Redesigning a minibinder against an IS110-like transposase domain

The target is the Transposase IS110-like N-terminal domain-containing protein from Actinomycetes.

Target sequence: MAVPELWAGTDAGKAEHHCVVIDTEGKRKLSRRVANDEAALLQLIADVLALSGGEPVTWAIDLNAGGAALMIALLTDRFRMRFVEGLGSWVWCRQDLGCVC

Starting minibinder: EMTYKEKNGNVDMLMKLKGGNYIRFELKKSGKLITTTKYNGVEDKTTIKLKSKKEYEKKLKFLKEMAKESKDPLSDDEKIRYFKLAVMYMIMSQ

A model of the two together, with the target as the first chain:
């Protein structure tokens, strides 16, 4: 039985981010504003992974406002995400399936 | 403001946002998904051929959930972020 994939979308900003998480049916699982701060972003990522139950999460990040560097660094360095082509100012990265840090 | 229309097996969903921005999804019974966004003066249009009838049905269900979410009394900011993510999902979940 396939487990639904979660998609986390982050509208990055200099002072804070706004994260929305949806499942494959489009149902909103989380909507949260978080400080652009390492501890706050790590907590957000941990909360999203808890929602996924350990299943892969795809992260989409809107780079338009320019505050995304810390979020991107955490995702790539701590969670081994890779970037893929985006839409407009959006880029996204995908958690490698079966990857262990 | 959101409109959801189904005609001859084709779905046309338009979400008008502030400032003349909008998001439009056209799901064709032929298996094409056409996504149009206009945000801050930038218009972007993407056409994707769905690989199966199962994929068509998944996209249809997703569009119906989006219509349901648009009735939520959330602020315009939260709706915009939800719909931007939903657009990304529709394009990239092939």
């Amino acid at each position: 039985m396939a487990v639904p994939e979660l998609w986390a979308g982050t509208d990055a900003g200099k002072a804070e981010h706004h994260c929305v998480v949806i499942d494959t049916e489009g149902k909103r699982k989380l909507s949260r504003r978080v400080a652009n701060d390492e501890a706050a972003l790590l907590q957000l990522i941990a909360d999203v992974l808890a929602l996924s139950g350990g299943e892969p999460v795809t992260w989409a990040i809107d780079l338009n406002a320019g505050g995304a560097a810390l979020m991107i660094a955490l995702l790539t360095d701590r969670f081994r995400m890779r970037f893929v082509e985006g839409l407009g100012s959006w880029v996204w990265c995908r958690q490698d399936l079966g990857c262990v840090c | 403001e959101m409109t959801y229309k189904e005609k001859n097996g084709n779905v046309d969903m338009l979400m008008k946002l502030k400032g003349g921005n909008y998001i439009r999804f056209e799901l064709k019974k032929s298996g094409k998904l056409i996504t149009t966004t206009k945000y801050n003066g930038v218009e972007d249009k993407t056409t994707i051929k769905l690989k199966s009838k199962k994929e068509y049905e998944k996209k249809l269900k997703f569009l119906k959930e989006m219509a349901k979410e648009s009735k939520d009394p959330l602020s315009d900011d939260e709706k915009i972020r939800y719909f931007k993510l939903a657009v990304m999902y529709m394009i990239m979940s092939q």

All structures and binding effects described here are computed estimates, which only experiments could confirm.

1. Swapping Glu65 to Asn, in the binder's first helix, was predicted to improve binding. The glutamate had rested against the target's Gly26, whereas asparagine hydrogen-bonded to the backbone of target Glu25 and touched Lys27 in the same loop. The pose shifted, and binder Asp77 gained a salt bridge to target Arg33. A neutral amide may suit this spot beside an acidic residue. This mutant became the working design.

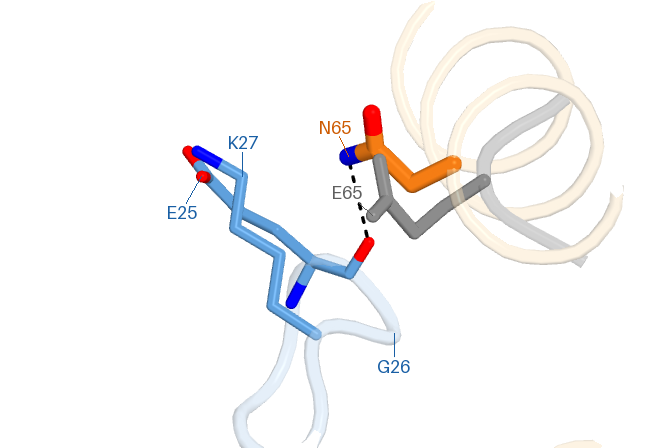
Glu65 to Asn near target Glu25, Gly26 and Lys27, with the old side chain gray, the new one orange and target residues blue. In every panel, a dashed line is a polar contact in that particular model; the text counts only contacts that most of the models share.

2. A mutant pairing Asn65 to Leu with Asp77 to Asn, in the second helix, ranked worse. The binder took a different pose, with Leu65 against the target's Arg80 instead of the Glu25 loop. Asn77 lost the salt bridge to target Arg33 and found no stable partner. Either swap could have been responsible, and neither was kept.

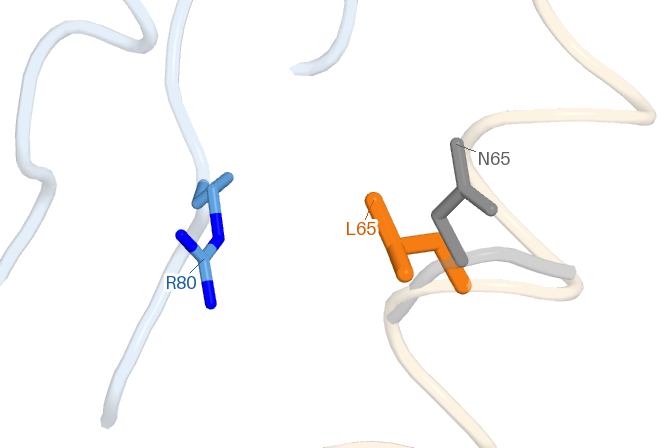
Asn65 to Leu near target Arg80, with the old binder laid onto the new pose.

3. Changing Glu69 to Met, in the first helix, was predicted to impair binding. Glu69 had held the target's Arg28 through a salt bridge and a backbone hydrogen bond, but methionine only grazed it. The salt bridges from binder Asp72 and Asp77 also disappeared, suggesting that this acid helped align a wider charged patch.

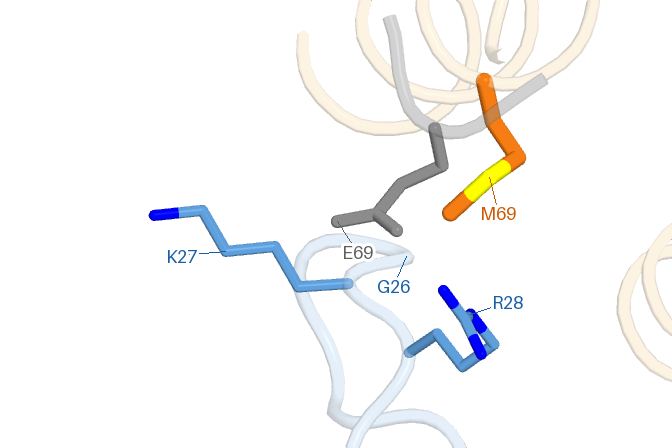
Glu69 to Met beside target Gly26, Lys27 and Arg28.

4. With Lys84 to Met, in the second helix, the mutant ranked far worse. Lysine had lain against the target's Trp90 and formed a salt bridge with its Asp62. Methionine offers similar length without the charge, which probably mattered, although no reliable pose emerged to show how.

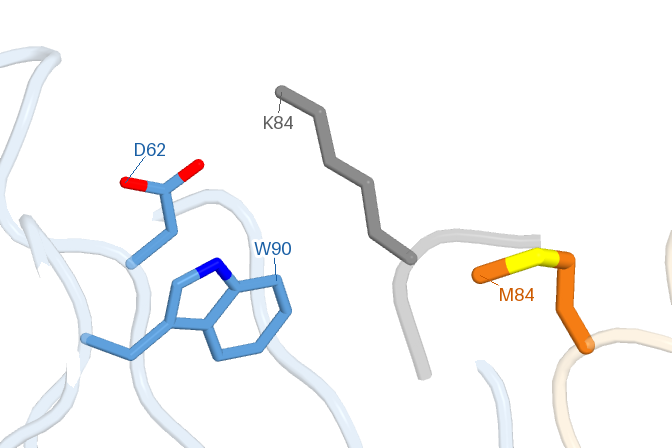
Lys84 to Met near target Asp62 and Trp90, with the mutant laid onto the earlier design's pose.

5. The first-helix swap Phe62 to Tyr was predicted to impair binding severely. Phenylalanine had fitted against the target's Ile22, Thr24, Glu25 and Gly26. The added hydroxyl may have lacked room or a partner, but the mutant's placement was too uncertain to tell.

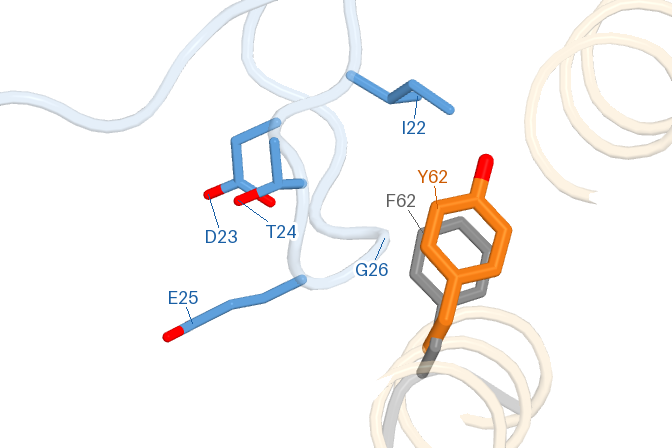
Phe62 to Tyr beside target residues Ile22 through Gly26.

6. Replacing Arg81 with Ser, in the second helix, gave a mutant that ranked better. Arginine had touched the target's Val20 and formed a salt bridge with its Asp11. Serine instead hydrogen-bonded to target Asp11 and His18, while binder Tyr82 gained contact with Val20. A small polar residue may have let the helix settle against these strands, outweighing the lost charge pair. The working design now carried Asn65 and Ser81.

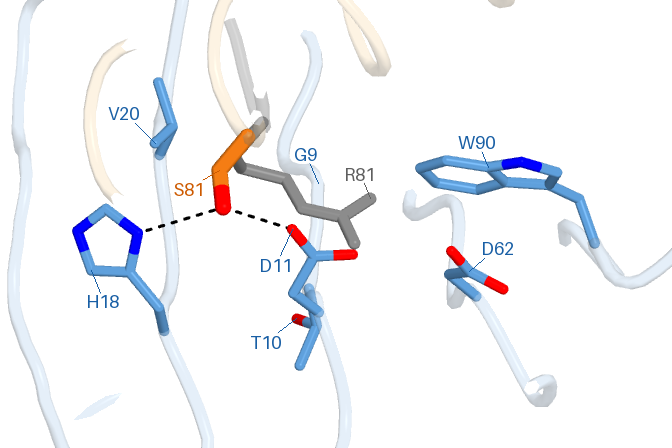
Arg81 to Ser among target residues including Asp11, His18 and Val20.

7. Together, Ile80 to Glu and Lys84 to Met ranked worse. Position 80 went from brushing the target's Asp11 to brushing its Trp90. Met84 stayed against that tryptophan but could not keep lysine's salt bridges to target Asp11 and Asp62. Removing a positive charge while adding a negative one near two acids was plausibly unfavorable, and the pair was dropped.

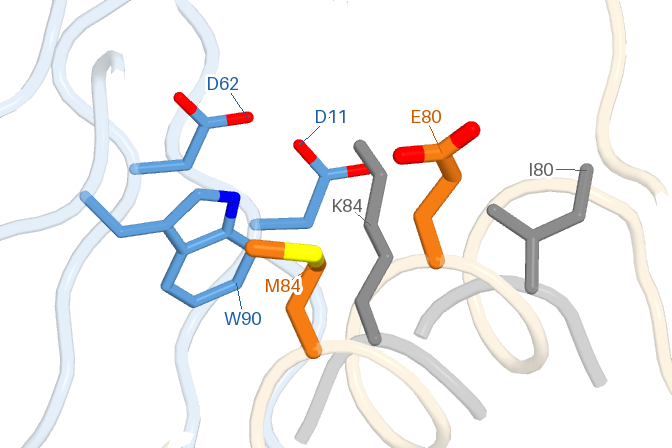
Lys84 to Met and Ile80 to Glu near target Asp11, Asp62 and Trp90.

8. Lys84 to Met alone, now in the Ser81 background, ranked far worse. The swap removed the charge that had bridged the target's Asp11 and Asp62, and again no dependable pose was found. It was therefore unfavorable even without Glu80, though the contacts did not explain why the double mutant had suffered less.

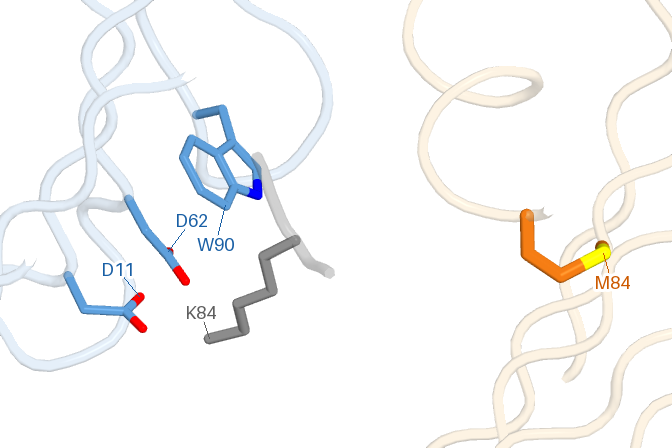
Lys84 to Met near target Asp11, Asp62 and Trp90, with the mutant laid onto the earlier design's pose.

9. Swapping Leu74 to Phe, in the loop between the helices, left predicted binding about the same. Both side chains leaned on the target's Arg28, and the ring found no additional partner, so extra bulk seemed to offer little here. The working design kept leucine.

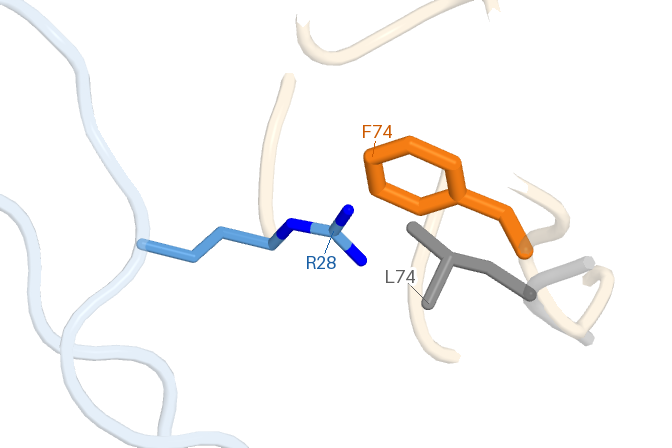
Leu74 to Phe beside target Arg28.

10. Leu85 to His, in the second helix, was predicted to impair binding. Leucine had covered a nonpolar patch formed by the target's Trp7, Ala8, Gly9, Val20 and Ile22. Histidine left Trp7, Ala8 and Ile22 for target Thr10 and Trp90, and hydrogen-bonded to Asp11. That bond apparently did not repay the lost hydrophobic packing.

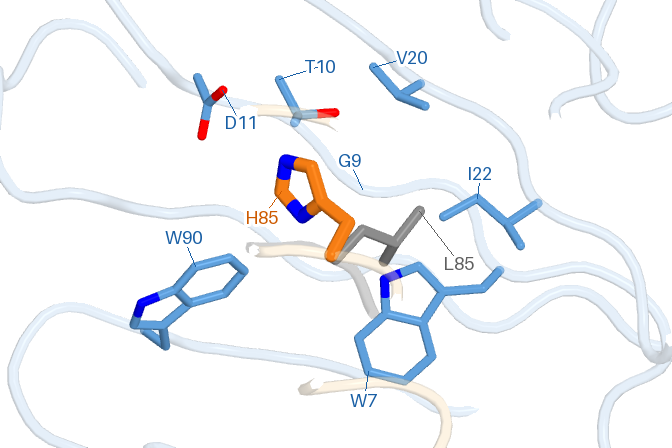
Leu85 to His among target residues including Trp7, Asp11, Val20, Ile22 and Trp90.

11. The combination of Asn65 to Tyr and Met92 to Trp, near the binder's C-terminus, ranked about level with the working design. Tyr65 lay against the target's Gly26 and Lys27 without the hydrogen bond to Glu25. The new tryptophan kept contact with target Trp7 but traded target Glu85 and Trp92 for Val84. The swaps may have been neutral or may have cancelled out, and neither was carried forward.

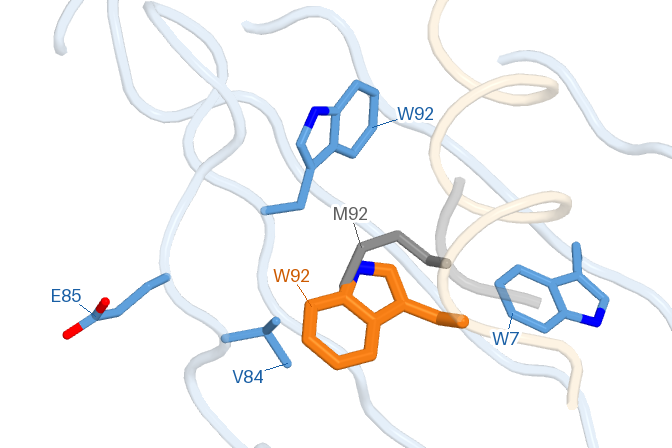
Met92 to Trp near target Trp7, Val84, Glu85 and Trp92.

12. Making Ile80 to Glu alongside Leu85 to Ala was predicted to improve binding. Alanine retained the target's Trp7, Ala8 and Ile22 while giving up Gly9 and Val20. Glu80 pressed against target Asp11, which isoleucine had only skimmed, despite their like charges. Elsewhere, binder Glu78 gained a salt bridge to target Arg28. The smaller residue at 85 may have let the helix seat differently, but neither swap was tested alone. Both joined the working design.

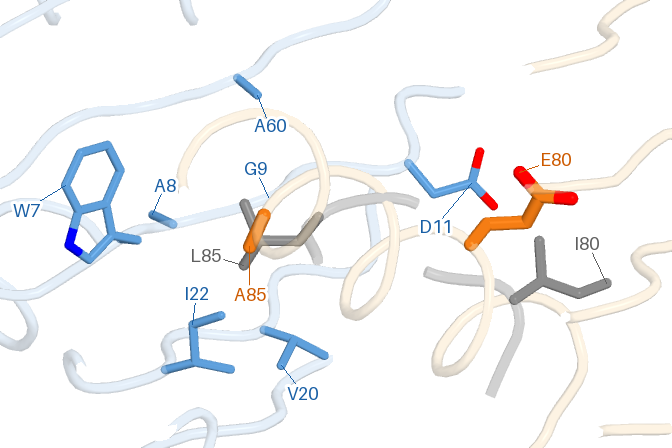
Leu85 to Ala and Ile80 to Glu near target Trp7, Ala8, Asp11 and Ile22.

13. The charge reversal Glu78 to Lys, in the second helix, ranked worse. Glutamate had made a salt bridge with the target's Arg28 and a hydrogen bond with its Ser31. Lysine kept only the contact with target His18, consistent with a preference for an acid beside that arginine.

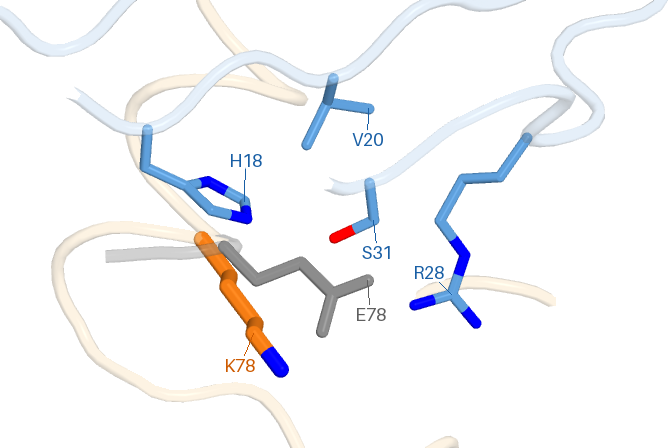
Glu78 to Lys near target His18, Val20, Arg28 and Ser31.

14. Predicted binding was impaired by swapping Lys84 to Phe. The ring sat against the target's Trp90 and Asp62, but the salt bridge to its Asp11 was gone, and binder Glu80 now lay close to the like-charged Asp62. As with methionine, hydrophobic contact seemed unable to replace a positive charge among these acids.

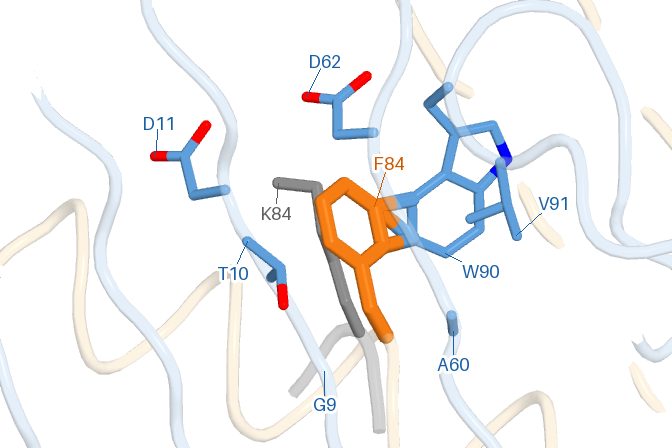
Lys84 to Phe among target residues including Asp11, Asp62 and Trp90.

15. Met88 to His, in the second helix, also ranked worse. Methionine had reached across the target's Trp7, Thr58, Trp59, Ala60 and Trp92, whereas histidine lost Thr58 and Trp59. A flexible, nonpolar chain probably filled this tryptophan-rich surface better than a rigid, polar ring.

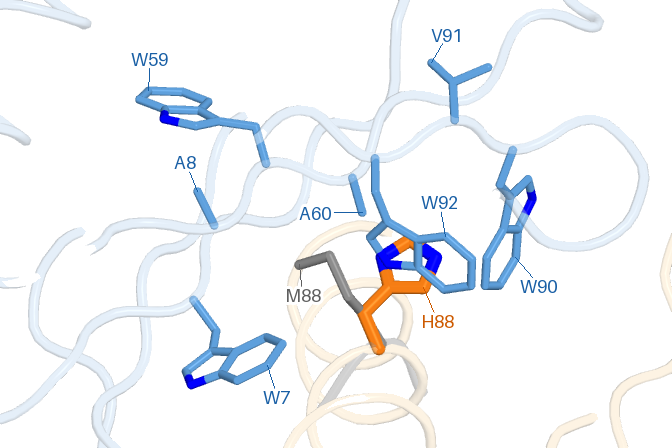
Met88 to His among target residues including Trp7, Trp59, Ala60 and Trp92.

16. Swapping Ala85 to Lys was predicted to impair binding greatly. Lysine abandoned the target's Trp7, Ala8 and Ile22 for Gly9, Thr10 and Val20, and formed a salt bridge with its Asp11. The pose shifted, and binder Asp77 and Glu78 lost contact with target His18. The new charge pair seemed to come at the cost of the surrounding fit.

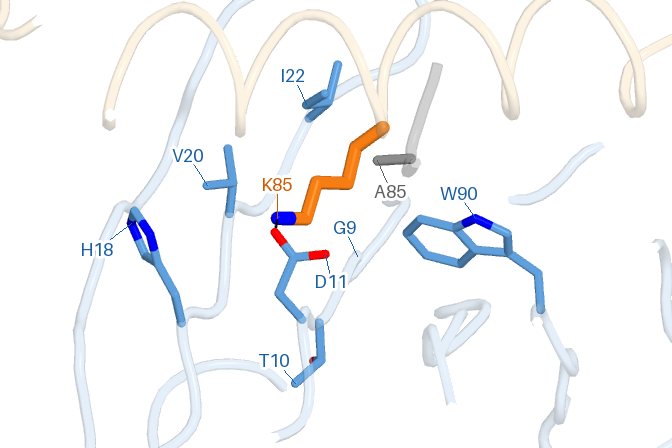
Ala85 to Lys among target residues including Gly9, Thr10, Asp11 and Val20.

17. A mutant with Asp77 to Asn and Ser81 to His ranked far worse. Asn77 removed a like-charge approach to the target's Asp11 but made only glancing contact with its His18 and Arg33. His81 hydrogen-bonded to Asp11, yet lost serine's backbone bonds and its contacts with target Cys19 and Val20. Binder Glu78 also let go of target Arg28 and Ser31. Crowding at 81 would fit the earlier arginine result, though Asn77 may have shared the blame.

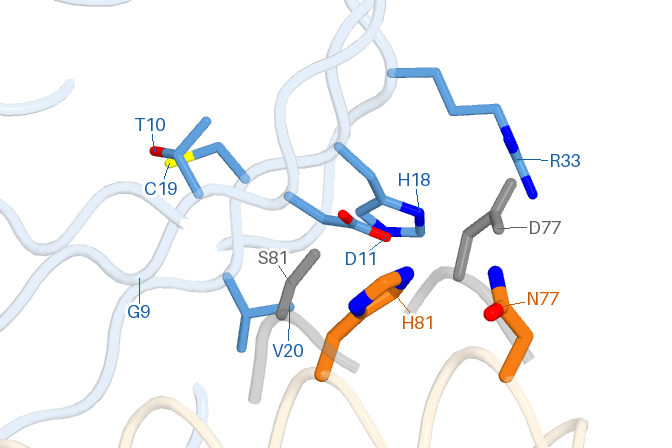
Ser81 to His and Asp77 to Asn near target Asp11, His18, Cys19, Val20 and Arg33.

18. With Ala85 to Phe, the mutant ranked far worse. The ring met the target's Gly9, Thr10, Asp11 and Trp90 instead of Trp7, Ala8 and Ile22. Histidine and lysine had strayed in much the same direction, so the problem was probably size and shape as well as polarity. Alanine stayed.

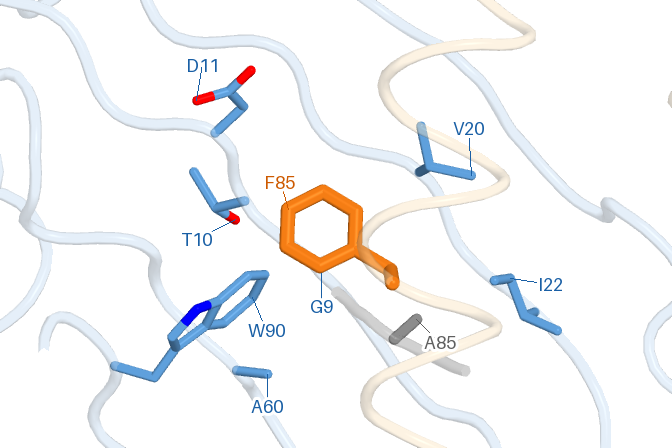
Ala85 to Phe among target residues including Gly9, Thr10, Asp11 and Trp90.

The best design overall was mutant 12, carrying Glu65 to Asn, Ile80 to Glu, Arg81 to Ser and Leu85 to Ala. It ranked far better than the start, and its interface was predicted with confidence.

Final sequence: EMTYKEKNGNVDMLMKLKGGNYIRFELKKSGKLITTTKYNGVEDKTTIKLKSKKEYEKKLKFLKNMAKESKDPLSDDEKESYFKAAVMYMIMSQ

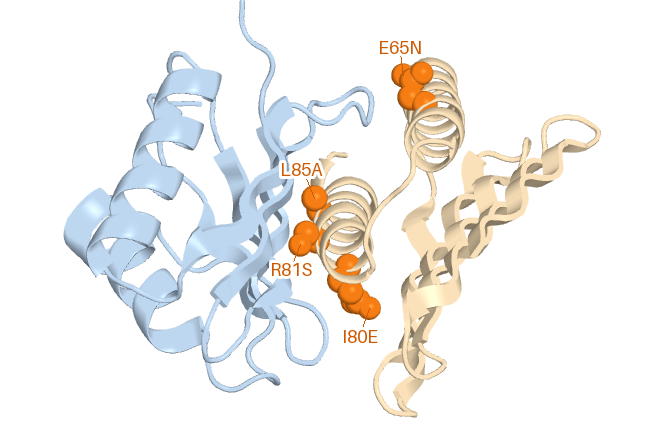
The final complex, with the target pale blue, the binder pale orange and side chains that differ from the start as orange spheres.

For this target, the predictions favored a binder helix lying along the strands, with a small polar residue at 81 facing target Asp11 and His18, and a compact aliphatic one at 85 facing target Trp7, Ala8 and Ile22. They favored lysine at 84 beside the target's Asp11, Asp62 and Trp90, and methionine at 88 between its Trp7 and Trp92. Along the target's loop, the preferred binder residues were Phe62, Asn65 and the acids Glu69 and Glu78 paired with target Arg28. Binder Tyr82 and Tyr89 also hydrogen-bonded to that loop's backbone, but were never varied.

The predictions argued against removing those charges from 69, 78 or 84, adding a hydroxyl at 62, or placing histidine at 88. They also disfavored rings or long charged chains at 85, and probably bulk at 81, even when these supplied a hydrogen bond or salt bridge.